The target is a nuclear transport factor 2 family protein from Burkholderiaceae.

Target sequence: MQTNTTVVQTFYDSLATGDLAKALSCLDENIEWITMWDYRANGRGPDAVAEGVLKPFVTDWKQAALVPDRFVAQDDSVISLGRFDLVHAVTGKRAVGRYAHAWTVKGGRIVRFEQFIDTLAVKNASH

Starting nanobody, numbered sequentially along the chain: EVQLVESGGGLVQAGGSLRLSCVASGIDSKKGYMAWYRQPPGNERDWVATISPRPVFAADSVKGRFTVSRDNAKNTLYLQMNSLEPEDTATYYCWDFWYNIWGQGTLVTVSS

A model of the two together, with the target as the first chain:
């Protein structure tokens, strides 16, 4: 039986290694995905996340590291704090900063994600 | 109709090589994120390697032995498997991220 933190760590690890099928399998069929930057899910579920967030993100950023360095978990909630280090595919510019992610995990699946991130760093690297 | 069809599996001796093919139809696979997975008998499906427009990734267990490539003119993804070991015995599946579809699989058996 996985812990809630382990479910979230599996999602990060799967994205980092390129195992996108496993990353998507961590998501509940009705997941709510809330972002602060411009990549947004239009609706609920893994397909909305893939279309609005993952596909455009992997297209725009030729190197992407989101490395959690602290987890705080209680009940269904997992908060991860970490560092992002991104290189834009077109401009070649680097975006480095900190993030906070709020995850809700139920039944071994991620049902909600909310992102807090330095959007200025990301936007400046896109231009 | 959107389809992935794997081929090239078979029986091979340890130390041998095989090349698997995944023909995509009804999709433009040259712009996509595609991957090979394998399912050993009685086990879960494991990731093998991913190809995207830029980086190519492979699982640690197959690095240096397996190479993924793509022929965009034929809309075909390849997996070149060298130095095969009995532990590589599995059904190998092709997966497309953009369409979230799987092929039917092709069986690779590596005998010692």
């Amino acid at each position: 039986m996985q812990t809630n933190t382990t479910v979230v760590q599996t999602f990060y690890d799967s994205l980092a290694t390129g195992d996108l099928a496993k990353a998507l399998s961590c998501l509940d069929e009705n997941i709510e995905w809330i972002t602060m930057w411009d990549y947004r899910a239009n609706g609920r579920g893994p397909d909305a996340v893939a279309e609005g967030v993952l596909k455009p993100f992997v297209t725009d950023w030729k190197q992407a590291a989101l490395v959690p360095d602290r987890f705080v978990a209680q009940d269904d909630s997992v908060i991860s704090l970490g560092r992002f280090d991104l290189v834009h595919a077109v401009t070649g510019k680097r975006a480095v900063g900190r993030y906070a992610h709020a995850w809700t995990v139920k039944g071994g699946r991620i049902v909600r994600f909310e992102q807090f991130i330095d959007t200025l760093a990301v936007k400046n690297a896109s231009h | 109709e959107v389809q992935l069809v794997e081929s090239g599996g078979g029986l091979v001796q340890a130390g041998g090589s095989l090349r698997l093919s995944c023909v995509a139809s009804g999709i433009d696979s040259k712009k996509g994120y595609m991957a090979w997975y394998r399912q050993p008998p009685g086990n879960e499906r494991d990731w093998v390697a991913t190809i995207s427009p830029r980086p190519v990734f492979a699982a640690d267990s197959v690095k240096g032995r397996f190479t993924v490539s793509r022929d965009n003119a034929k809309n075909t993804l390849y997996l070149q498997m060298n130095s095969l070991e009995p532990e590589d015995t599995a059904t190998y599946y092709c997966w497309d991220f953009w369409y979230n579809i799987w092929g039917q699989g092709t069986l690779v058996t590596v005998s010692s």

All structures and binding changes here are a computer model's predictions, not experimental observations.

The first mutant takes Trp98 to Phe in the binder's CDR3. The tryptophan lies against target Lys55 and hydrogen-bonds to it through its own backbone. The binder bearing Phe98 is predicted to stick about as well as the template, our starting design, which we keep. The phenylalanine preserves both interactions and also touches target Val58, while binder Phe97 picks up target Leu54. A smaller ring apparently suffices.

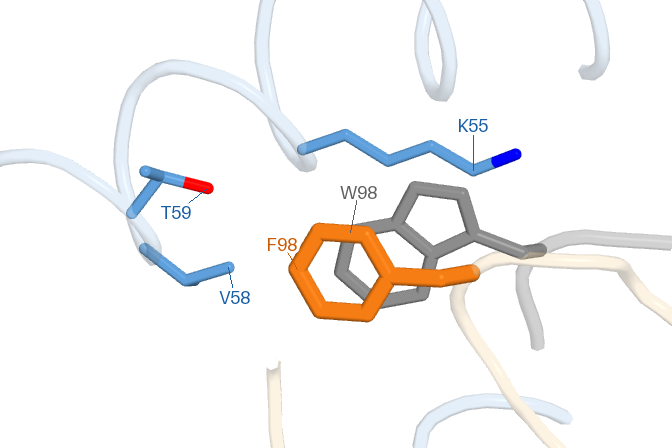
Trp98 to Phe near target Lys55, Val58 and Thr59, with the old side chain gray, the new one orange and target residues blue. Only one of the repeated predictions is pictured each time, with dashes for its possible hydrogen bonds; the text follows the consensus of the predictions, so the two can differ.

Next door is Phe97 to Leu. This CDR3 ring sits among the target's helical residues Leu20, Leu24, Ala50 and Lys55. The mutation is predicted to hurt binding, and the model cannot place the mutant reliably. Leucine is still hydrophobic, so the site probably needs the size and flat shape of the ring as well.

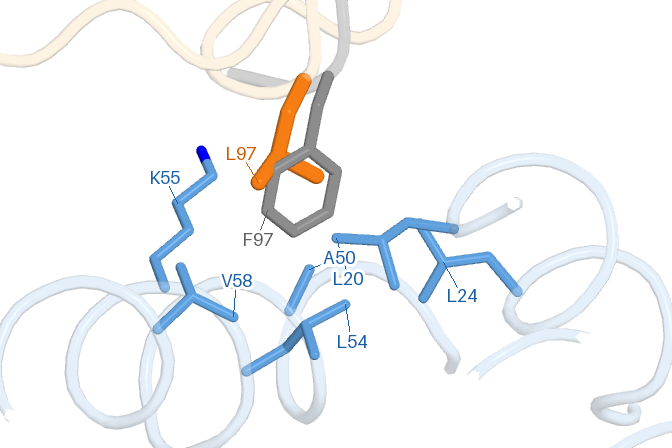
Phe97 to Leu among target Leu20, Leu24, Ala50, Leu54 and Lys55.

In CDR2, Arg54 to Phe comes with Phe57 to Ile. The arginine rests on target Lys62, and Phe57 only grazes target Thr17. This mutant's computed binding is weaker than the template's. Yet Phe54 meets target Trp61 and Lys62, Ile57 settles against Thr17, and binder Phe97 gains target Leu54. These contacts don't explain the loss, and we can't assign it to either mutation.

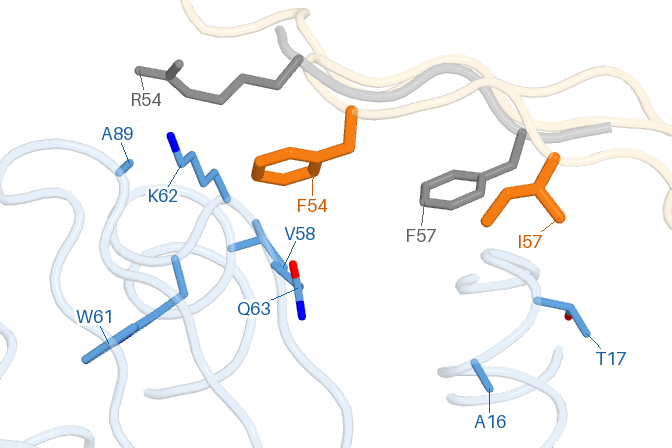
Arg54 to Phe and Phe57 to Ile, with target Thr17, Trp61 and Lys62 among their neighbors.

Another pair is Tyr33 to Phe, in CDR1, and Arg54 to Ser. The tyrosine covers target Leu20 and Val58, and the arginine again starts on Lys62. With these mutations, predicted binding holds steady, and the template stays. Phe33 keeps the same hydrophobic partners, while Ser54 merely brushes target Lys62 and Gln63. Unless the effects cancel, neither the hydroxyl at 33 nor the long side chain at 54 contributes much.

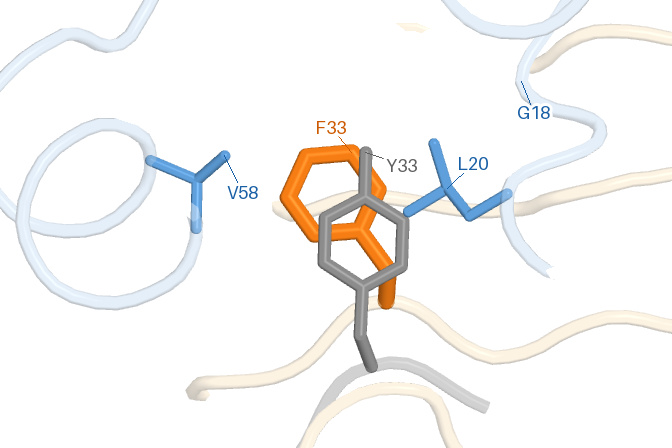
Tyr33 to Phe beside target Gly18, Leu20 and Val58.

Trp98 to Glu puts an acid in place of the ring lying on target Lys55. The mutant's affinity is estimated to be far lower than the template's, and no dependable pose emerges. One might expect a salt bridge, but lysine also has a long hydrocarbon stem, and covering that with a ring seems to matter more here than matching its charge.

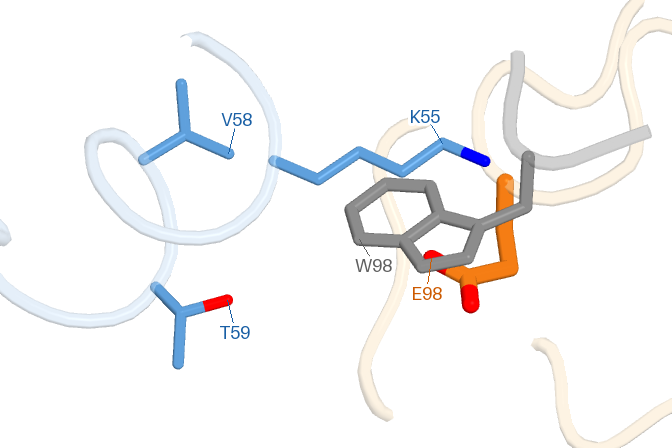
Trp98 to Glu near target Lys55, Val58 and Thr59.

Now take Trp95 to Met in CDR3, where the indole spans target Leu20, Ala21 and Leu24. In the prediction, the binder takes to the target much less readily, and its placement becomes uncertain. A thin, flexible methionine presumably can't cover this hydrophobic stretch of helix as a broad, rigid indole does.

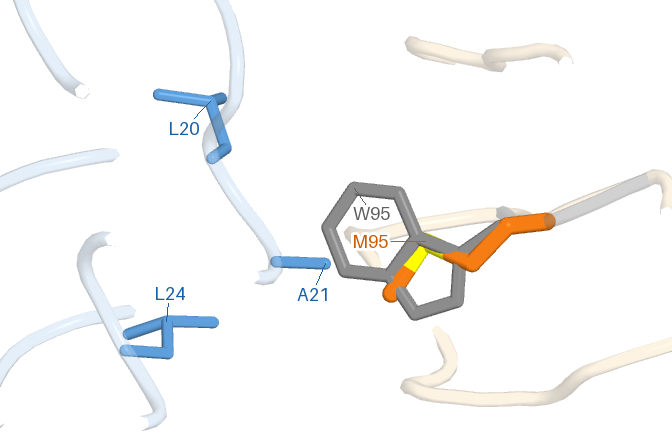
Trp95 to Met, laid onto the template's pose, with target Leu20, Ala21 and Leu24.

Phe97 to Tyr adds a hydroxyl to the ring nestled among target Leu20, Leu24, Ala50 and Lys55. The binder bearing it is predicted to stick far worse than the template, and has no trustworthy pose. The hydroxyl may be crowded or buried without a partner. Taken with the leucine result, this suggests a snug, nonpolar site fitted to phenylalanine.

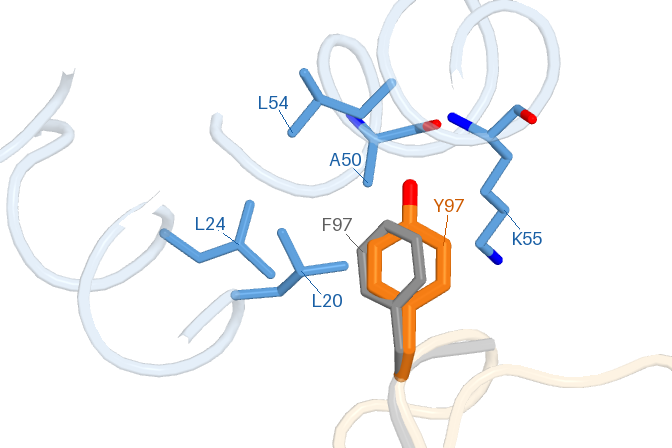
Phe97 to Tyr, laid onto the template's pose, among target Leu20, Leu24, Ala50, Leu54 and Lys55.

Trp98 to Gln tries a neutral, polar side chain where the indole meets target Lys55. The model suggests this hurts binding badly, and it finds no convincing arrangement. Since glutamine fares like glutamate while phenylalanine is tolerated, the likely problem with both is the missing ring, whatever the charge.

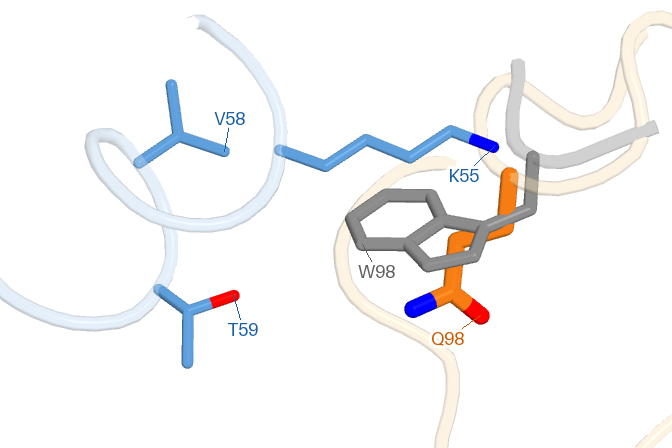
Trp98 to Gln near target Lys55, Val58 and Thr59.

The next mutant combines Arg54 to Tyr with Asn100 to Ser, in CDR3. The arginine leans on target Lys62, and the asparagine has only a glancing contact with target Asp47. Computed binding is stronger than the template's, so this becomes the new template. Tyr54 lies against target Thr59, Lys62 and Ala89 and hydrogen-bonds to the Thr59 backbone, while Ser100 makes no lasting contact. Binder Phe57 also gains target Gly18, and Phe97 gains Leu54. Tyrosine offers both a packing surface and a hydrogen-bond donor, and no longer sets a positive charge beside Lys62. That is a plausible explanation, though neither mutation is tested alone.

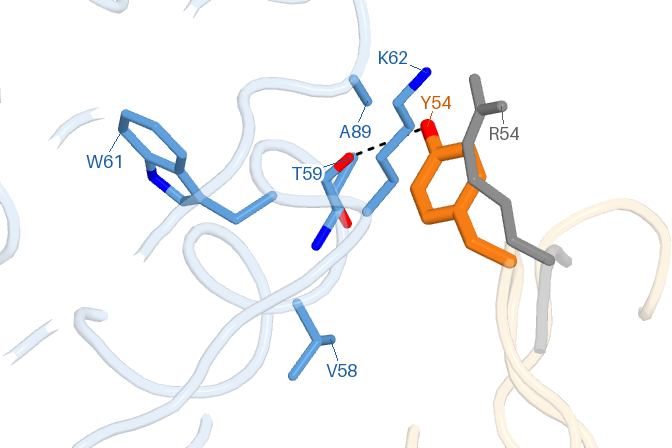
Arg54 to Tyr beside target Thr59, Trp61, Lys62 and Ala89.

On this template comes Ser100 to Arg, replacing a serine with no steady partner on the target. With arginine, predicted binding improves, and we carry it forward. It reaches across target Leu24, Asp47 and Ala50 and forms salt bridges with Asp47 and Glu51. Its length and charge suit this acidic face of the helix, apparently enough to outweigh the nearby positive charge of target Lys55 and the loss of binder Tyr54's hydrogen bond to Thr59.

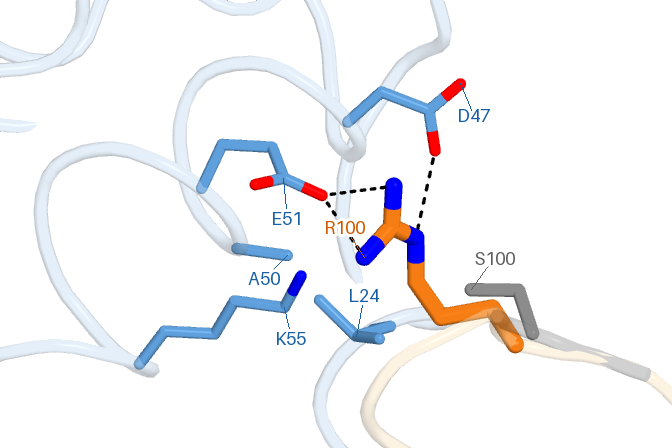
Ser100 to Arg near target Leu24, Asp47, Ala50, Glu51 and Lys55.

Tyr54 to Glu is paired with Trp95 to Ile. In the template the tyrosine contacts target Lys62 and Ala89, and the tryptophan covers Leu20, Ala21 and Leu24. Affinity is estimated to be far lower than the template's, and the pose is unreliable. Given the methionine result, losing Trp95 could be enough to account for this, so we learn little about glutamate at 54.

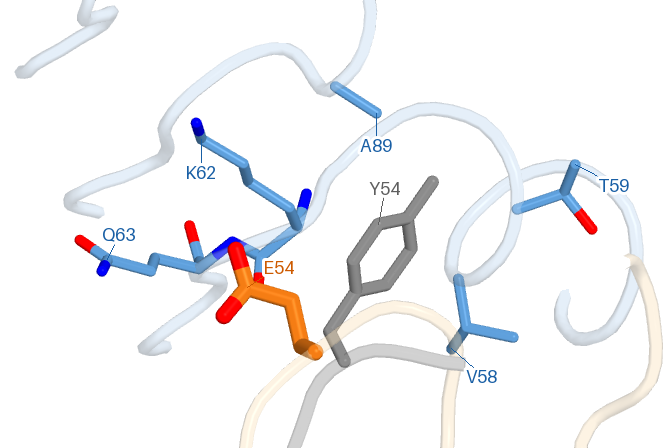
Tyr54 to Glu near target Thr59, Lys62, Gln63 and Ala89.

Trp95 to Gln and Arg100 to Pro together replace the ring over target Leu20, Ala21 and Leu24 and the salt-bridge partner of Asp47 and Glu51. The binder is now predicted to engage the target far less readily, with no well-defined placement. Glutamine is a poor chemical match for a hydrophobic patch, and proline gives up the charge and may distort CDR3. Either could be responsible.

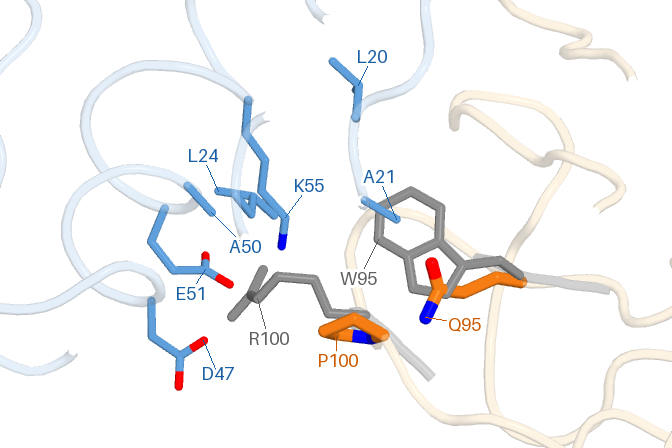
Trp95 to Gln and Arg100 to Pro, laid onto the template's pose, with target Leu20, Ala21, Leu24, Asp47 and Glu51.

Back in CDR2, Phe57 to Leu alters a ring that rests on target Thr17 and Gly18. The binder bearing leucine is expected to stick about as well as the template, so we keep Phe57. Leucine just skims target Ala16, Thr17 and Gly18, and binder Tyr54 loses touch with Ala89. Close packing at 57 seems to count for little.

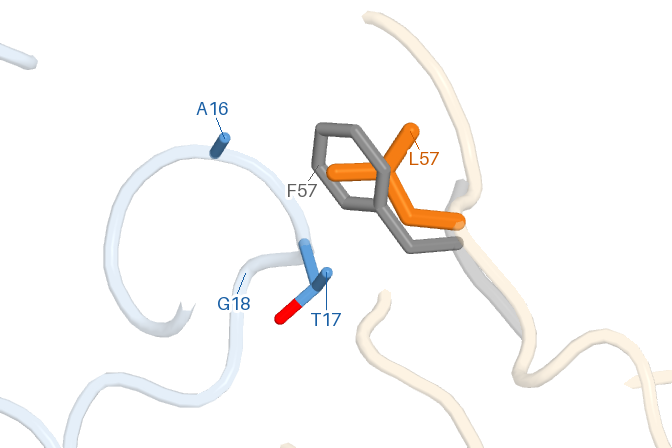
Phe57 to Leu beside target Ala16, Thr17 and Gly18.

Arg100 to Gly removes the side chain that lies along target Leu24 and Ala50 and pairs with Asp47 and Glu51. The prediction is that this hurts binding. Glycine holds no steady contact, and although binder Tyr54 recovers its hydrogen bond to target Thr59, that apparently doesn't compensate. As with the serine comparison, the arginine's packing and salt bridges look worth having.

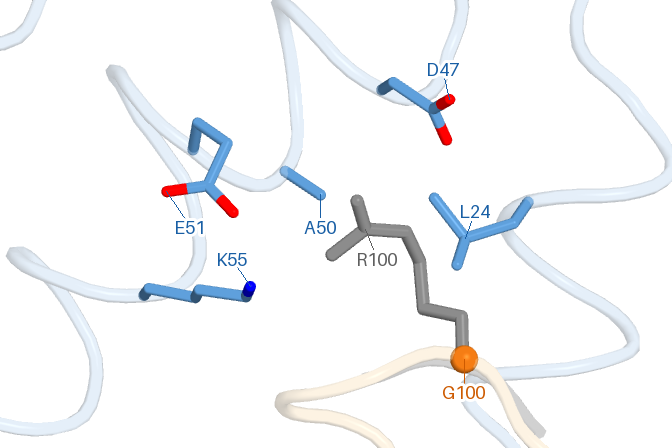
Arg100 to Gly near target Leu24, Asp47, Ala50, Glu51 and Lys55.

Trp98 to Phe returns, this time alongside Tyr54 and Arg100. Here the tryptophan touches target Lys55 and Val58, and its backbone hydrogen-bonds to Lys55. Computed binding is stronger than the template's, and the mutant becomes the new template. Phe98 itself keeps only the packing against Lys55. Elsewhere, though, binder Tyr54 regains its hydrogen bond to the target's Thr59 backbone and reaches Trp61, while Arg100 packs against Glu51 and is no longer close to the charge of Lys55. Perhaps the smaller ring lets those residues settle better, which would explain why the same mutation made little difference before they were present.

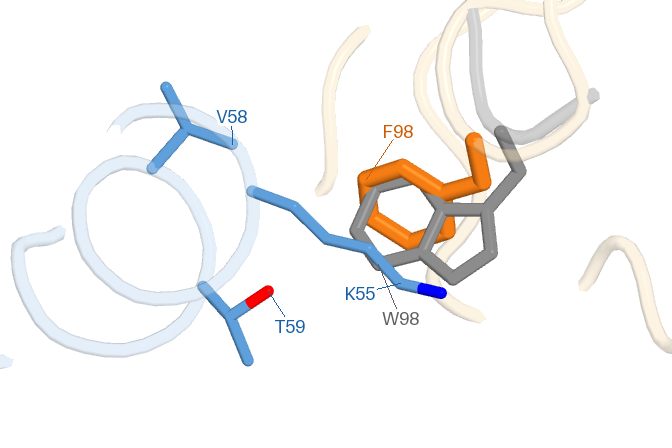
Trp98 to Phe on the later template, near target Lys55, Val58 and Thr59.

Pro53 to Leu, in CDR2, comes with Phe97 to Arg. The proline is in marginal contact with target Val58, while the phenylalanine is surrounded by Leu20, Leu24, Ala50, Leu54 and Lys55. Estimated affinity falls far below the template's, and the model can't settle on a pose. A positive charge among leucines and beside a lysine is the obvious suspect, although losing the proline might also reshape CDR2.

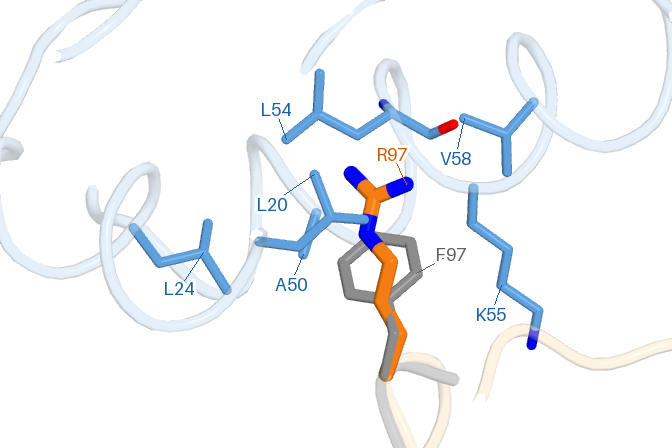
Phe97 to Arg, laid onto the template's pose, among target Leu20, Leu24, Ala50, Leu54 and Lys55.

In CDR1, Lys31 to Gly removes a side chain that makes no consistent contact with the target. The binder is predicted to bind much as before, and we retain the lysine. Glycine makes no steady contact either, so the position probably lies outside the working interface.

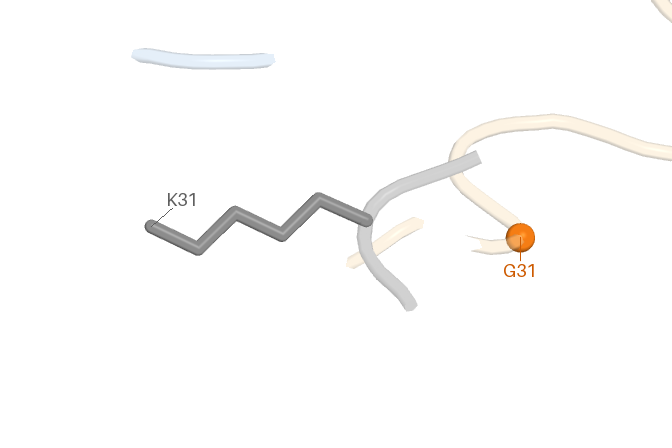
Lys31 to Gly, with the template laid onto the mutant's pose and no target residue near enough to draw.

Tyr54 to Leu is combined with Phe97 to Gly. The tyrosine hydrogen-bonds to the target's Thr59 backbone and contacts Trp61, Lys62 and Ala89, while the phenylalanine fills the site lined by Leu20, Leu24, Ala50, Leu54 and Lys55. The binder bearing both mutations is predicted to stick far worse than the template, and lacks a credible pose. Emptying the site at 97 could well do this alone, so the effect of leucine at 54 remains unknown.

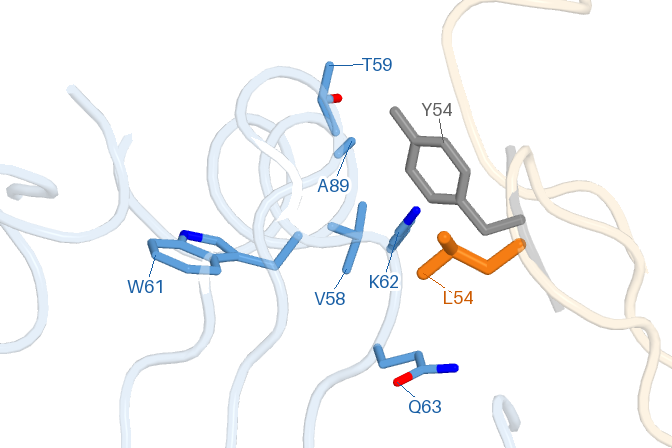
Tyr54 to Leu, laid onto the template's pose, near target Thr59, Trp61, Lys62 and Ala89.

The best design overall therefore carries Arg54 to Tyr, Trp98 to Phe and Asn100 to Arg, the last by way of serine. It is predicted to bind far better than the starting nanobody, and its interface is modelled with confidence.

Final sequence: EVQLVESGGGLVQAGGSLRLSCVASGIDSKKGYMAWYRQPPGNERDWVATISPYPVFAADSVKGRFTVSRDNAKNTLYLQMNSLEPEDTATYYCWDFFYRIWGQGTLVTVSS

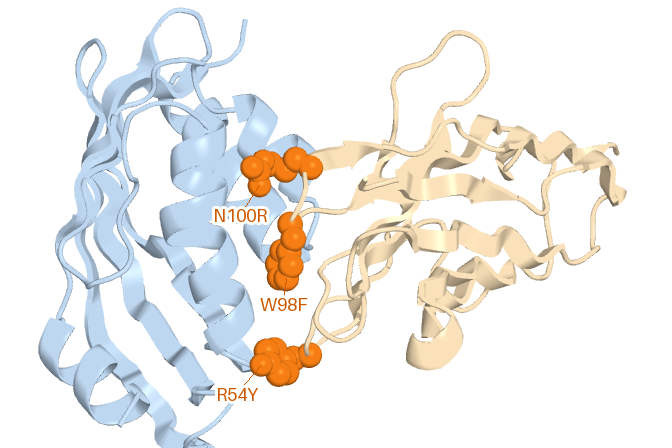
The whole final complex, with the target pale blue, the binder pale orange and the side chains that differ from the start as orange spheres.

What the predictions favor, above all, is aromatic coverage of the target's helical surface. Binder Trp95 lies over target Leu20, Ala21 and Leu24, and binder Phe97 fits between those leucines and Ala50, Leu54 and Lys55. Every mutant that replaces either does worse, even with changes as modest as leucine or tyrosine at 97. Binder position 98 wants a ring against target Lys55, preferably phenylalanine once Tyr54 and Arg100 are present, and glutamate or glutamine is best avoided there.

Around that core, the predictions favor a long, positive side chain, arginine, at binder position 100 to reach target Asp47 and Glu51. They also lean toward tyrosine at 54, by the target's Thr59 backbone and Lys62, though its contribution is never isolated. Binder positions 31 and 57 look forgiving, and 33 appears to accept phenylalanine. The remaining contacts come from binder Tyr37, Trp47, Thr50 and Trp102, which hold the target's Thr17 to Ala21 segment, with hydrogen bonds from Tyr37 to Asp19 and the Ala21 backbone and from Thr50 to the Gly18 backbone. These are never mutated, so their importance is untested.